# Designing an antibody against a cyanobacterial DUF1508 protein

How can an antibody grip a surface where greasy side chains lie among charged and polar ones? Burying the former is favorable, but the latter need new partners for the water they lose. A DUF1508 domain-containing protein from Cyanophyceae poses this problem across a helix and neighboring strands. All structures here are computed, and every statement about binding rests on a predicted rating of the interface, not on experiment.

Target: MPDKIHLILHLGEKLDHLLIVMHRENQGWLFRLVDSEGKILQEQTGFKQAIAAEEQGKQWLSEYLYSL

Starting antibody Fv: VH: EVQLQQSGAELVKPGASVKLSCTASGFTSEIRFMHWVKQRPEKGLEWIGRINLRNGKTKYDPKFQDKATITADTSSNTAYLQLSSLTSEDTAVYYCAGGVDFKLKYWGQGTTLTVSS VL: DIQMTQSPASLSASVGETVTITCRASGNIYSNLAWYQQKQGKSPQLLVYNAHYLEDGVPSRFSGSGSGTQYSLKINSLQPEDFGSYYCQHKDLYTVTFGGGTKLEIK

Predicted complex (target, then binder):
Amino acid sequence: MPDKIHLILHLGEKLDHLLIVMHRENQGWLFRLVDSEGKILQEQTGFKQAIAAEEQGKQWLSEYLYSL
Amino acid sequence: EVQLQQSGAELVKPGASVKLSCTASGFTSEIRFMHWVKQRPEKGLEWIGRINLRNGKTKYDPKFQDKATITADTSSNTAYLQLSSLTSEDTAVYYCAGGVDFKLKYWGQGTTLTVSS
Amino acid sequence: DIQMTQSPASLSASVGETVTITCRASGNIYSNLAWYQQKQGKSPQLLVYNAHYLEDGVPSRFSGSGSGTQYSLKINSLQPEDFGSYYCQHKDLYTVTFGGGTKLEIK
């Protein structure tokens, strides 16, 4: 399966963070969390389902912004 | 470039306490978390815990919860590691390490602590 | 409660050989793994992050691979300066876990 963007969400208190959920041929489903300056804060790969990557990415962002 | 500068070597007696420091300089906006890592002679790296330099919140490895206290002075970009009730098992090199992303990109030079009677 | 098992504990190899060091996680870590090099008497230095990305300034003879629970660091055409210890590291949002380390000795 070729590379495919599944969704892009603007998240965070000012909607200034980006959660990207996509599929890559050699990595499966992944999320990528990007800050307001374009820096990749976190990326995790190898999810079997897009929704799993999405939920994990939202958790990382919530913890990054709220708890960390 | 970010640099982490640690306090100097310490020689202390069992039962005492010690407070080690780590100061970030350079592009300090790239340091949000400061981690402390222990390395005993001929042993691997052991994570002690970390502090968020912006809000002071901490997390510890359970093995160190009763041994270590991590604090910070956000105005000076300095984190501290206090170790209590020292024993010979605390003899080690202690590193600070940090970044804004979740990798340990920047490392201090290490502080040698020797606990000897 | 992710445990990291790193192997081998020590390894001897000649200049010019290719070596592989492995790290196995007790559960899926989703490529959230880094590799560090520590030369004797020095601080650790980041080599690879997110299992596959090479840190800036690291020679291209280093590469990371793997997925799920098993990950590897490969050093092609081993050089004398590659002598030292290597550690894998998993980090979740709150905690950090290091592998036990691999001491690489040059024959």
């Amino acid at each position: 399966m070729p590379d495919k963007i599944h969704l892009i969400l603007h998240l965070g208190e000012k909607l200034d963070h980006l959660l990207i959920v996509m599929h890559r041929e050699n990595q499966g489903w992944l999320f990528r969390l990007v800050d307001s300056e374009g820096k990749i804060l976190q990326e995790q790969t190898g999810f079997k389902q897009a929704i799993a990557a999405e939920e994990q990415g939202k958790q990382w962002l919530s913890e990054y912004l709220y708890s960390l | 470039e970010v640099q982490l500068q640690q306090s100097g070597a310490e020689l202390v007696k069992p039962g005492a306490s010690v407070k080690l420091s780590c100061t970030a300089s350079g592009f300090t906006s790239e340091i949000r978390f400061m981690h402390w890592v222990k390395q005993r002679p001929e042993k691997g790296l052991e994570w002690i815990g970390r502090i968020n330099l912006r809000n002071g919140k901490t997390k510890y490895d359970p093995k160190f919860q009763d041994k270590a206290t991590i604090t910070a002075d956000t105005s000076s970009n300095t984190a501290y590691l206090q170790l209590s009730s020292l024993t010979s098992e605390d003899t080690a090199v202690y590193y600070c390490a940090g970044g804004v992303d979740f990798k340990l990109k920047y490392w201090g030079q290490g502080t040698t602590l020797t606990v000897s009677s | 409660d992710i445990q990291m098992t790193q192997s081998p504990a020590s390894l001897s190899a000649s200049v010019g050989e290719t070596v592989t060091i492995t790290c196995r996680a007790s559960g899926n870590i989703y490529s959230n793994l880094a590799w560090y090099q520590q030369k004797q008497g020095k601080s650790p230095q980041l080599l690879v992050y997110n299992a596959h990305y090479l840190e800036d300034g690291v020679p291209s003879r280093f590469s990371g691979s793997g997925s799920g629970t098993q990950y590897s660091l490969k050093i092609n055409s081993l050089q004398p300066e590659d002598f030292g210890s290597y550690y894998c590291q998993h980090k979740d949002l709150y905690t950090v876990t290091f592998g036990g380390g691999t001491k690489l000795e040059i024959k």

Numbering runs sequentially along each chain. Initially, heavy-chain Phe102 and light-chain Leu93 cover target Trp60, light-chain Tyr30 lies along target Gln44 to Phe47, and the first two heavy-chain loops meet target Tyr64 and Leu68. Each round makes swaps in the baseline, the best design so far.

## Round 1: tyrosine in place of heavy-chain Phe33, leucine in place of heavy-chain Asn52

The pair is expected to enhance affinity and becomes the baseline. Both old residues touch target Leu68, with Asn52 hydrogen-bonding to its backbone. Now Tyr33 rests against target Ser67, and Leu52 against Tyr66 and Ser67. Heavy-chain Arg54 and Asn55 also gain hydrogen bonds to target Tyr66, so a better fit around the helix end may explain the gain.

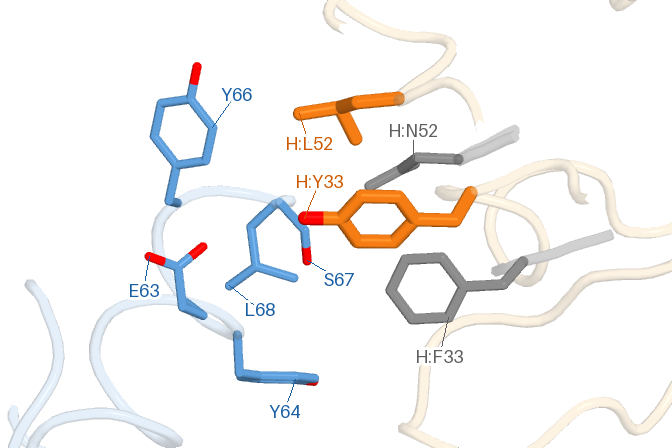
Heavy-chain Tyr33 and Leu52 near target Tyr66, Ser67 and Leu68, with old side chains gray, new ones orange and target residues blue. The close-ups each come from a single predicted structure, whose polar contacts are dashed; some don't hold up in repeat predictions, and the text doesn't count them.

## Round 2: isoleucine in place of heavy-chain Val100, alanine in place of light-chain Leu93

This variant scores far below the baseline. Val100 only grazes target Tyr64, whereas Leu93 lies against target Gln59, Trp60 and Glu63. No reliable pose emerges after the swaps. Alanine may leave the tryptophan poorly covered, although the bulkier Ile100 could also interfere.

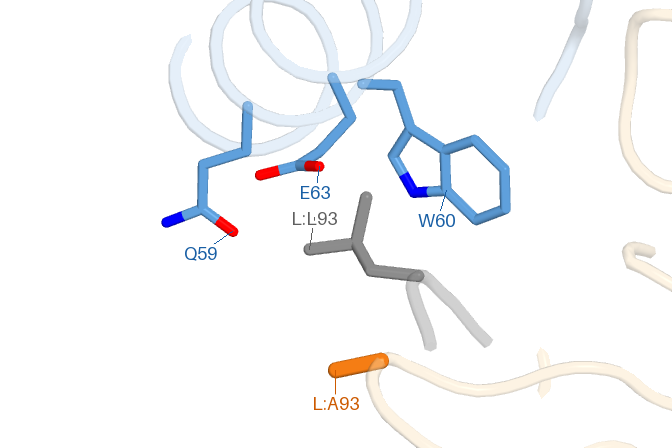
Light-chain Ala93 overlaid on the baseline pose, beside target Gln59, Trp60 and Glu63.

## Round 3: leucine in place of heavy-chain Phe102, isoleucine in place of light-chain Leu93

Predicted affinity drops sharply. Phe102 normally nestles against target Gln42, Trp60 and Tyr64, and the variant cannot be placed with confidence. Both swaps stay hydrophobic, but one removes a flat ring and the other moves a branch toward the backbone, suggesting that shape matters around Trp60.

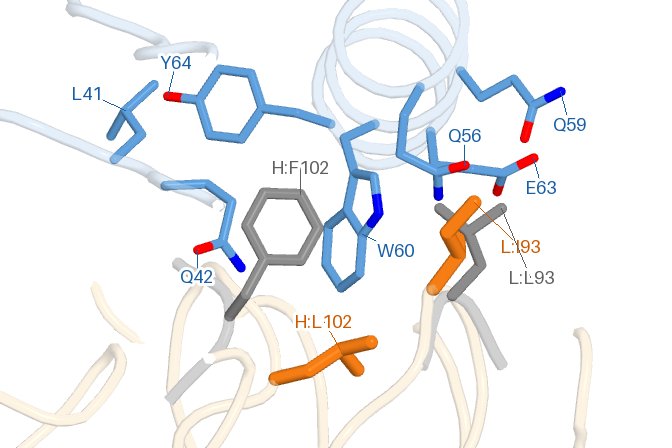
Heavy-chain Leu102 and light-chain Ile93 overlaid on the baseline pose, near target Trp60 and Tyr64.

## Round 4: isoleucine in place of heavy-chain Phe102, glutamine in place of light-chain Tyr30, aspartate in place of light-chain Tyr53

These swaps are expected to reduce affinity greatly. Three contacting rings disappear, and the pose becomes uncertain. Tyr53 ordinarily touches and hydrogen-bonds to target Glu43, which aspartate might repel, but the cost cannot be assigned to any one swap.

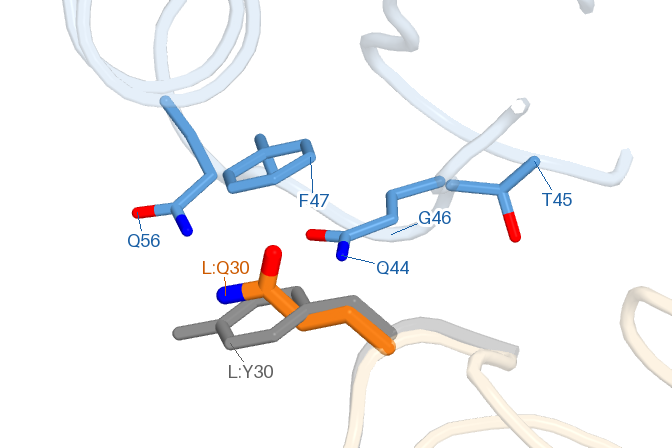
Light-chain Gln30 overlaid on the baseline pose, along target Gln44 to Phe47.

## Round 5: valine in place of heavy-chain Asn55, glutamate in place of light-chain Asp92

The result scores well below the baseline, by a wide margin, and has no dependable pose. Valine cannot reproduce the hydrogen bond from Asn55 to target Tyr66. Asp92 scarcely reaches target Trp60, but lengthening it might disturb the loop carrying Leu93.

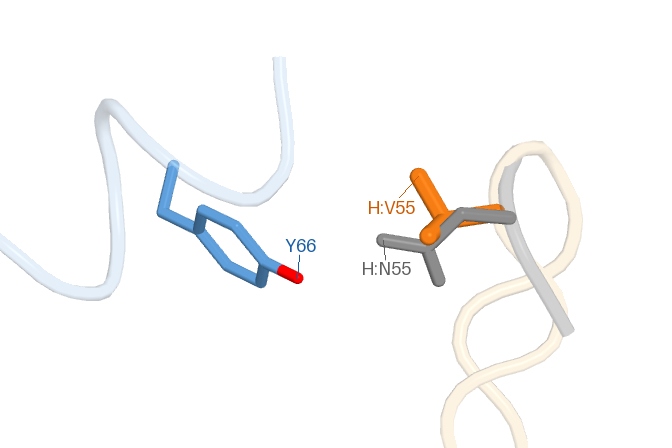
Heavy-chain Val55 overlaid on the baseline pose, beside target Tyr66.

## Round 6: serine in place of heavy-chain Asp101, tryptophan in place of heavy-chain Phe102

Expected affinity is about unchanged, so the baseline stays. Ser101, like the aspartate, just brushes target Leu41. Trp102 keeps the phenylalanine's partners and adds target Leu33 and Leu41. A larger ring apparently fits, though the extra contact brings this pair no advantage.

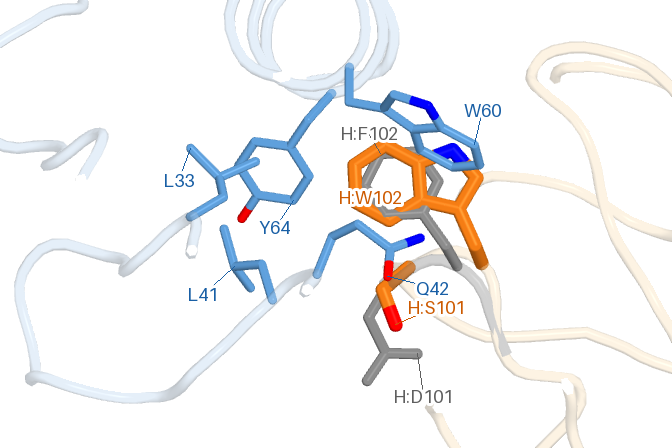
Heavy-chain Ser101 and Trp102 with target Leu33, Leu41, Gln42, Trp60 and Tyr64.

## Round 7: glycine in place of heavy-chain Arg54, serine in place of light-chain Tyr94

This combination is expected to reduce affinity. Arg54 hydrogen-bonds to the backbone of target Tyr66 and Leu68, while Tyr94 by now only skims target Glu63. Neither replacement holds a contact, although light-chain Lys91 settles against target Trp60. Losing arginine is the likelier cause, since exposed carbonyls at a helix end welcome its donors.

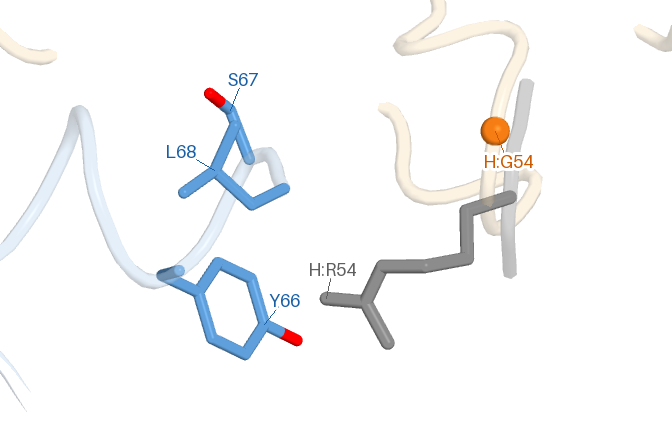
Heavy-chain Gly54 near target Tyr66, Ser67 and Leu68.

## Round 8: phenylalanine in place of heavy-chain Tyr33, asparagine in place of heavy-chain Leu52, proline in place of light-chain Leu93

The design falls far below the baseline. It amounts to the starting antibody plus Pro93, which touches target Trp60 and Glu63 but misses Gln59. The pose shifts: Phe33 meets target Tyr64 and Leu68, Asn52 hardly reaches Leu68, and heavy-chain Arg54 and Asn55 lose their bonds to target Tyr66. Undoing round 1 probably accounts for part of the loss, with proline adding to it.

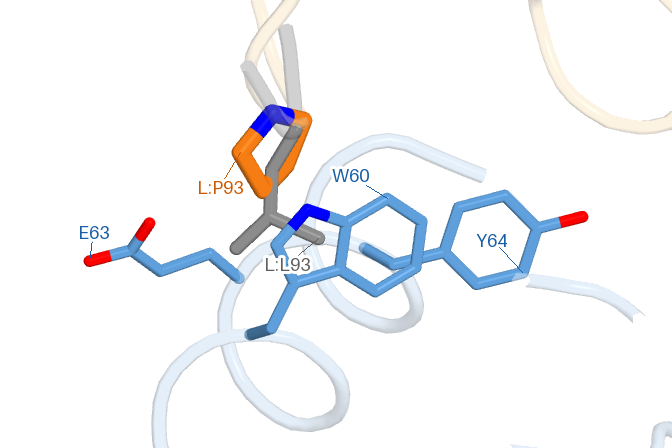
Light-chain Pro93 near target Trp60, Glu63 and Tyr64, with the old binder overlaid on the new pose.

## Round 9: glutamine in place of light-chain Tyr30, valine in place of light-chain Asn32

The variant scores level with the baseline and is set aside. Gln30 keeps the backbone-to-backbone bond with target Thr45 and adds hydrogen bonds to Gln44 and Thr45, perhaps compensating for the ring. Val32 touches target Gln44, as asparagine does. Glutamine's acceptance here shifts suspicion in round 4 toward the other swaps.

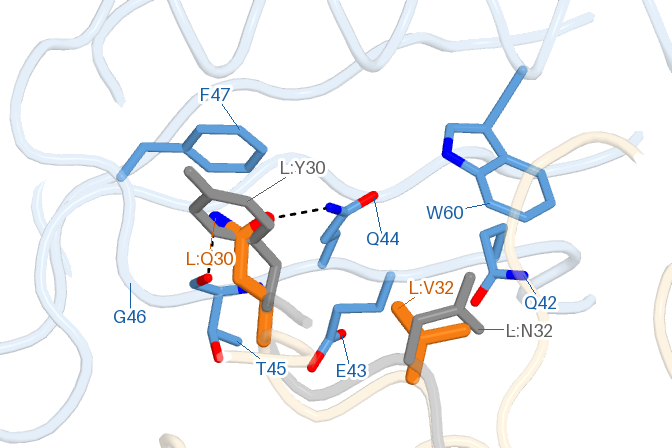
Light-chain Gln30 and Val32 along target Gln44 to Phe47.

## Round 10: valine in place of heavy-chain Arg32, tyrosine in place of heavy-chain Phe102, lysine in place of light-chain Asn50

A large loss of affinity is predicted, and the pose is unreliable. Valine may be too short to follow Arg32 onto target Ser67 and Leu68. Tyr102 brings a hydroxyl to a largely nonpolar patch, and Lys50 adds length and charge where asparagine lightly meets target Gln42 and Glu43. Any could be responsible.

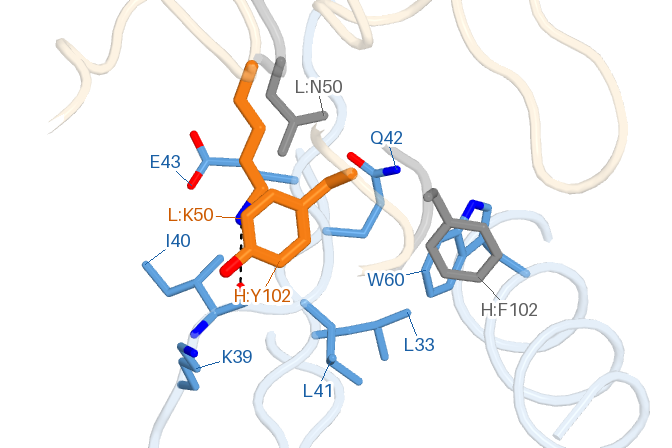
Heavy-chain Tyr102 and light-chain Lys50 near target Leu41, Gln42, Glu43 and Trp60.

## Round 11: methionine in place of heavy-chain Val100, aspartate in place of light-chain Asn50

Together these are expected to reduce affinity substantially. Met100 remains marginal to target Tyr64, while Asp50 gains hydrogen bonds to target Gln42 and the backbone of Glu43. The contacts do not explain the loss, though placing an acid near Glu43 could cost more than those bonds return.

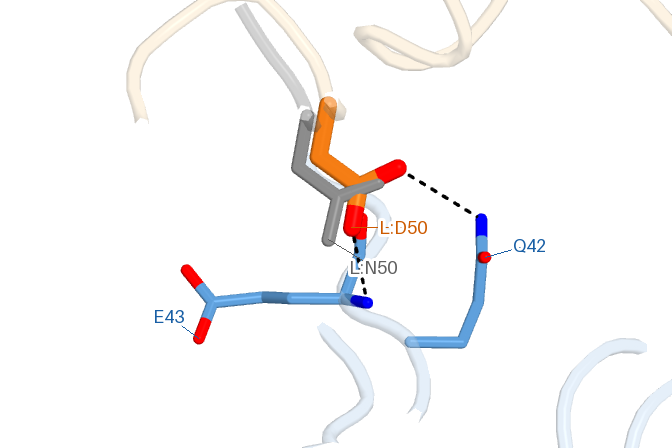
Light-chain Asp50 beside target Gln42 and Glu43.

## Round 12: glutamate in place of heavy-chain Arg32, isoleucine in place of heavy-chain Leu52

This pair scores far below the baseline. Glu32 trades arginine's contacts with target Ser67 and Leu68 for a salt bridge to target Lys39, and Ile52 retains only a faint touch on Ser67. As the antibody shifts, heavy-chain Tyr33 leaves Ser67 and the hydrogen bonds to Tyr66 vanish. The new contacts seem a poor exchange for that grip.

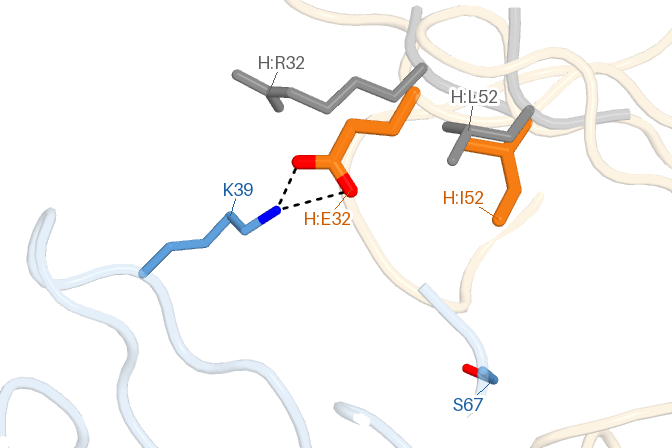
Heavy-chain Glu32 and Ile52 with target Lys39 and Ser67, the old binder overlaid on the new pose.

## Round 13: glycine in place of heavy-chain Asn55, phenylalanine in place of light-chain Tyr30, tyrosine in place of light-chain Asp92

Affinity is expected to fall steeply, and no convincing pose is found. Phe30 removes only a hydroxyl from the ring beside target Thr45, Gly55 cannot supply the side-chain bond to target Tyr66, and Tyr92 adds bulk near target Trp60. As in round 5, Asn55 and Asp92 change together, so their roles remain entangled.

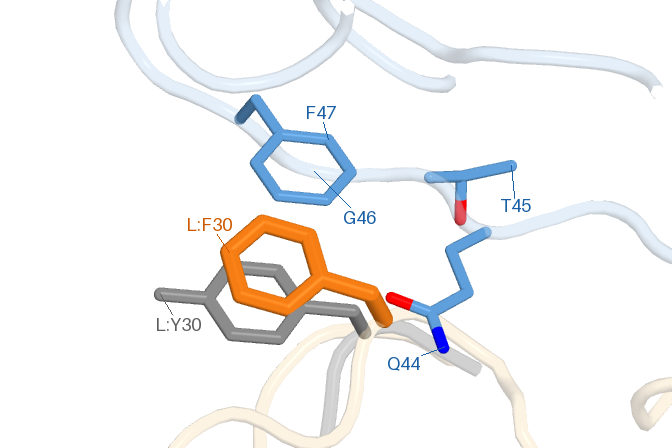
Light-chain Phe30 overlaid on the baseline pose, along target Gln44 to Phe47.

## Round 14: asparagine in place of heavy-chain Lys57, serine in place of light-chain Tyr94

This design scores above the baseline and replaces it. Position 57 stays at the fringe of target Tyr66. Ser94 gives up a glancing contact with target Glu63, and light-chain Lys91 again meets target Trp60, perhaps because it has more room. Serine's presence in an improved design supports blaming the loss of Arg54 in round 7.

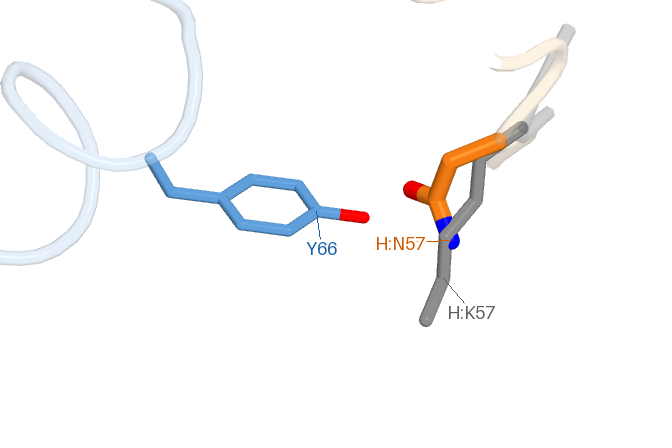
Heavy-chain Asn57 beside target Tyr66.

## Round 15: phenylalanine in place of heavy-chain Ser29, arginine in place of heavy-chain Lys103, serine in place of light-chain Lys91

Predicted affinity holds steady, and the baseline stands. Position 29 stays off the target, Arg103 newly brushes target Ile40 and Leu41, and Ser91 loses most of lysine's contact with target Trp60. That contact therefore seems dispensable, unless the other swaps offset its loss.

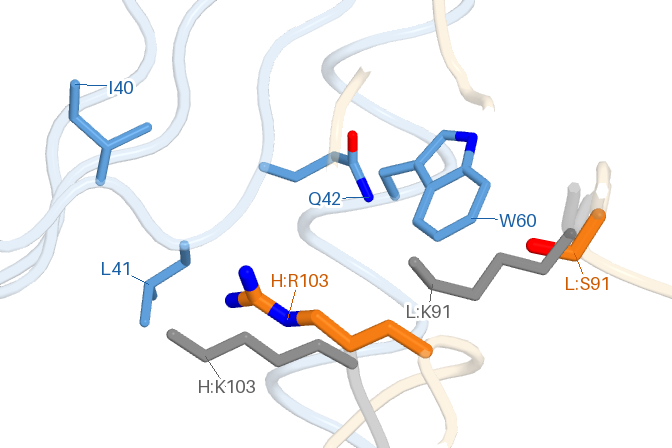
Heavy-chain Arg103 and light-chain Ser91 near target Ile40, Leu41, Gln42 and Trp60.

## Round 16: phenylalanine in place of heavy-chain Ser29, isoleucine in place of heavy-chain Glu30, alanine in place of heavy-chain Gly99

The trio is expected to enhance affinity and is carried forward. None of these positions keeps a stable target contact, before or after, but heavy-chain Asp101 now packs against target Leu41. The effect is presumably indirect: alanine, for example, restricts a loop more than glycine does.

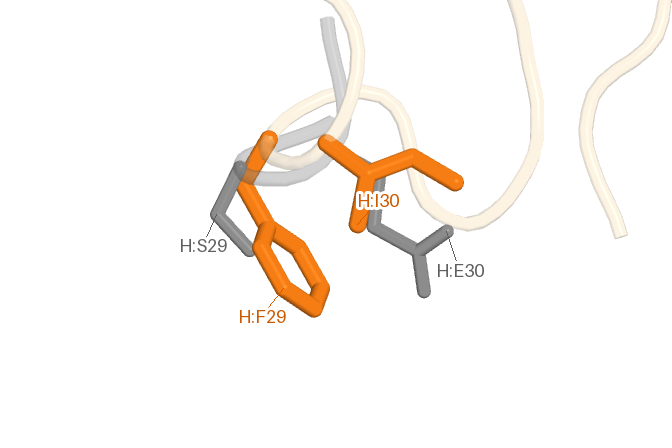
Heavy-chain Phe29 and Ile30, with no target residue close enough to draw.

## What this target wants

The round 16 design is the best overall, scoring far above the start with a confidently predicted interface. It carries heavy-chain Phe29, Ile30, Tyr33, Leu52, Asn57 and Ala99, plus light-chain Ser94.

Final design: VH: EVQLQQSGAELVKPGASVKLSCTASGFTFIIRYMHWVKQRPEKGLEWIGRILLRNGNTKYDPKFQDKATITADTSSNTAYLQLSSLTSEDTAVYYCAGAVDFKLKYWGQGTTLTVSS VL: DIQMTQSPASLSASVGETVTITCRASGNIYSNLAWYQQKQGKSPQLLVYNAHYLEDGVPSRFSGSGSGTQYSLKINSLQPEDFGSYYCQHKDLSTVTFGGGTKLEIK

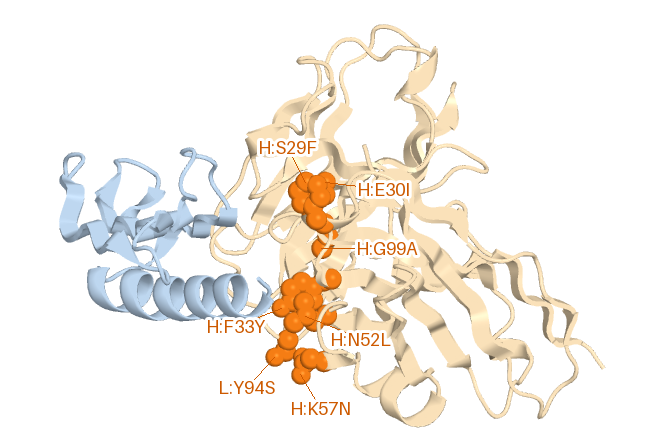
The final complex, with the target pale blue, the binder pale orange and side chains differing from the start as orange spheres.

Around target Trp60 and Tyr64, the predictions favor phenylalanine or tryptophan at heavy-chain 102, with leucine at light-chain 93. At the helix end, they favor heavy-chain Arg32, Tyr33 and Leu52 for packing, and Arg54 and Asn55 as hydrogen-bonding partners.

Along the strand, light-chain 30 accepts tyrosine or glutamine, both bonding through the backbone to target Thr45, while light-chain Tyr53 pairs with target Glu43. The final model also has salt bridges from heavy-chain Arg50 to target Glu63 and from heavy-chain Asp101 to target Lys39.

Because the swaps come in groups, the warnings are provisional. The predictions disfavor aliphatic residues at heavy-chain 102, shrinking or reshaping light-chain Leu93, acids near target Glu43, and giving up the hydrogen bonds around target Tyr66.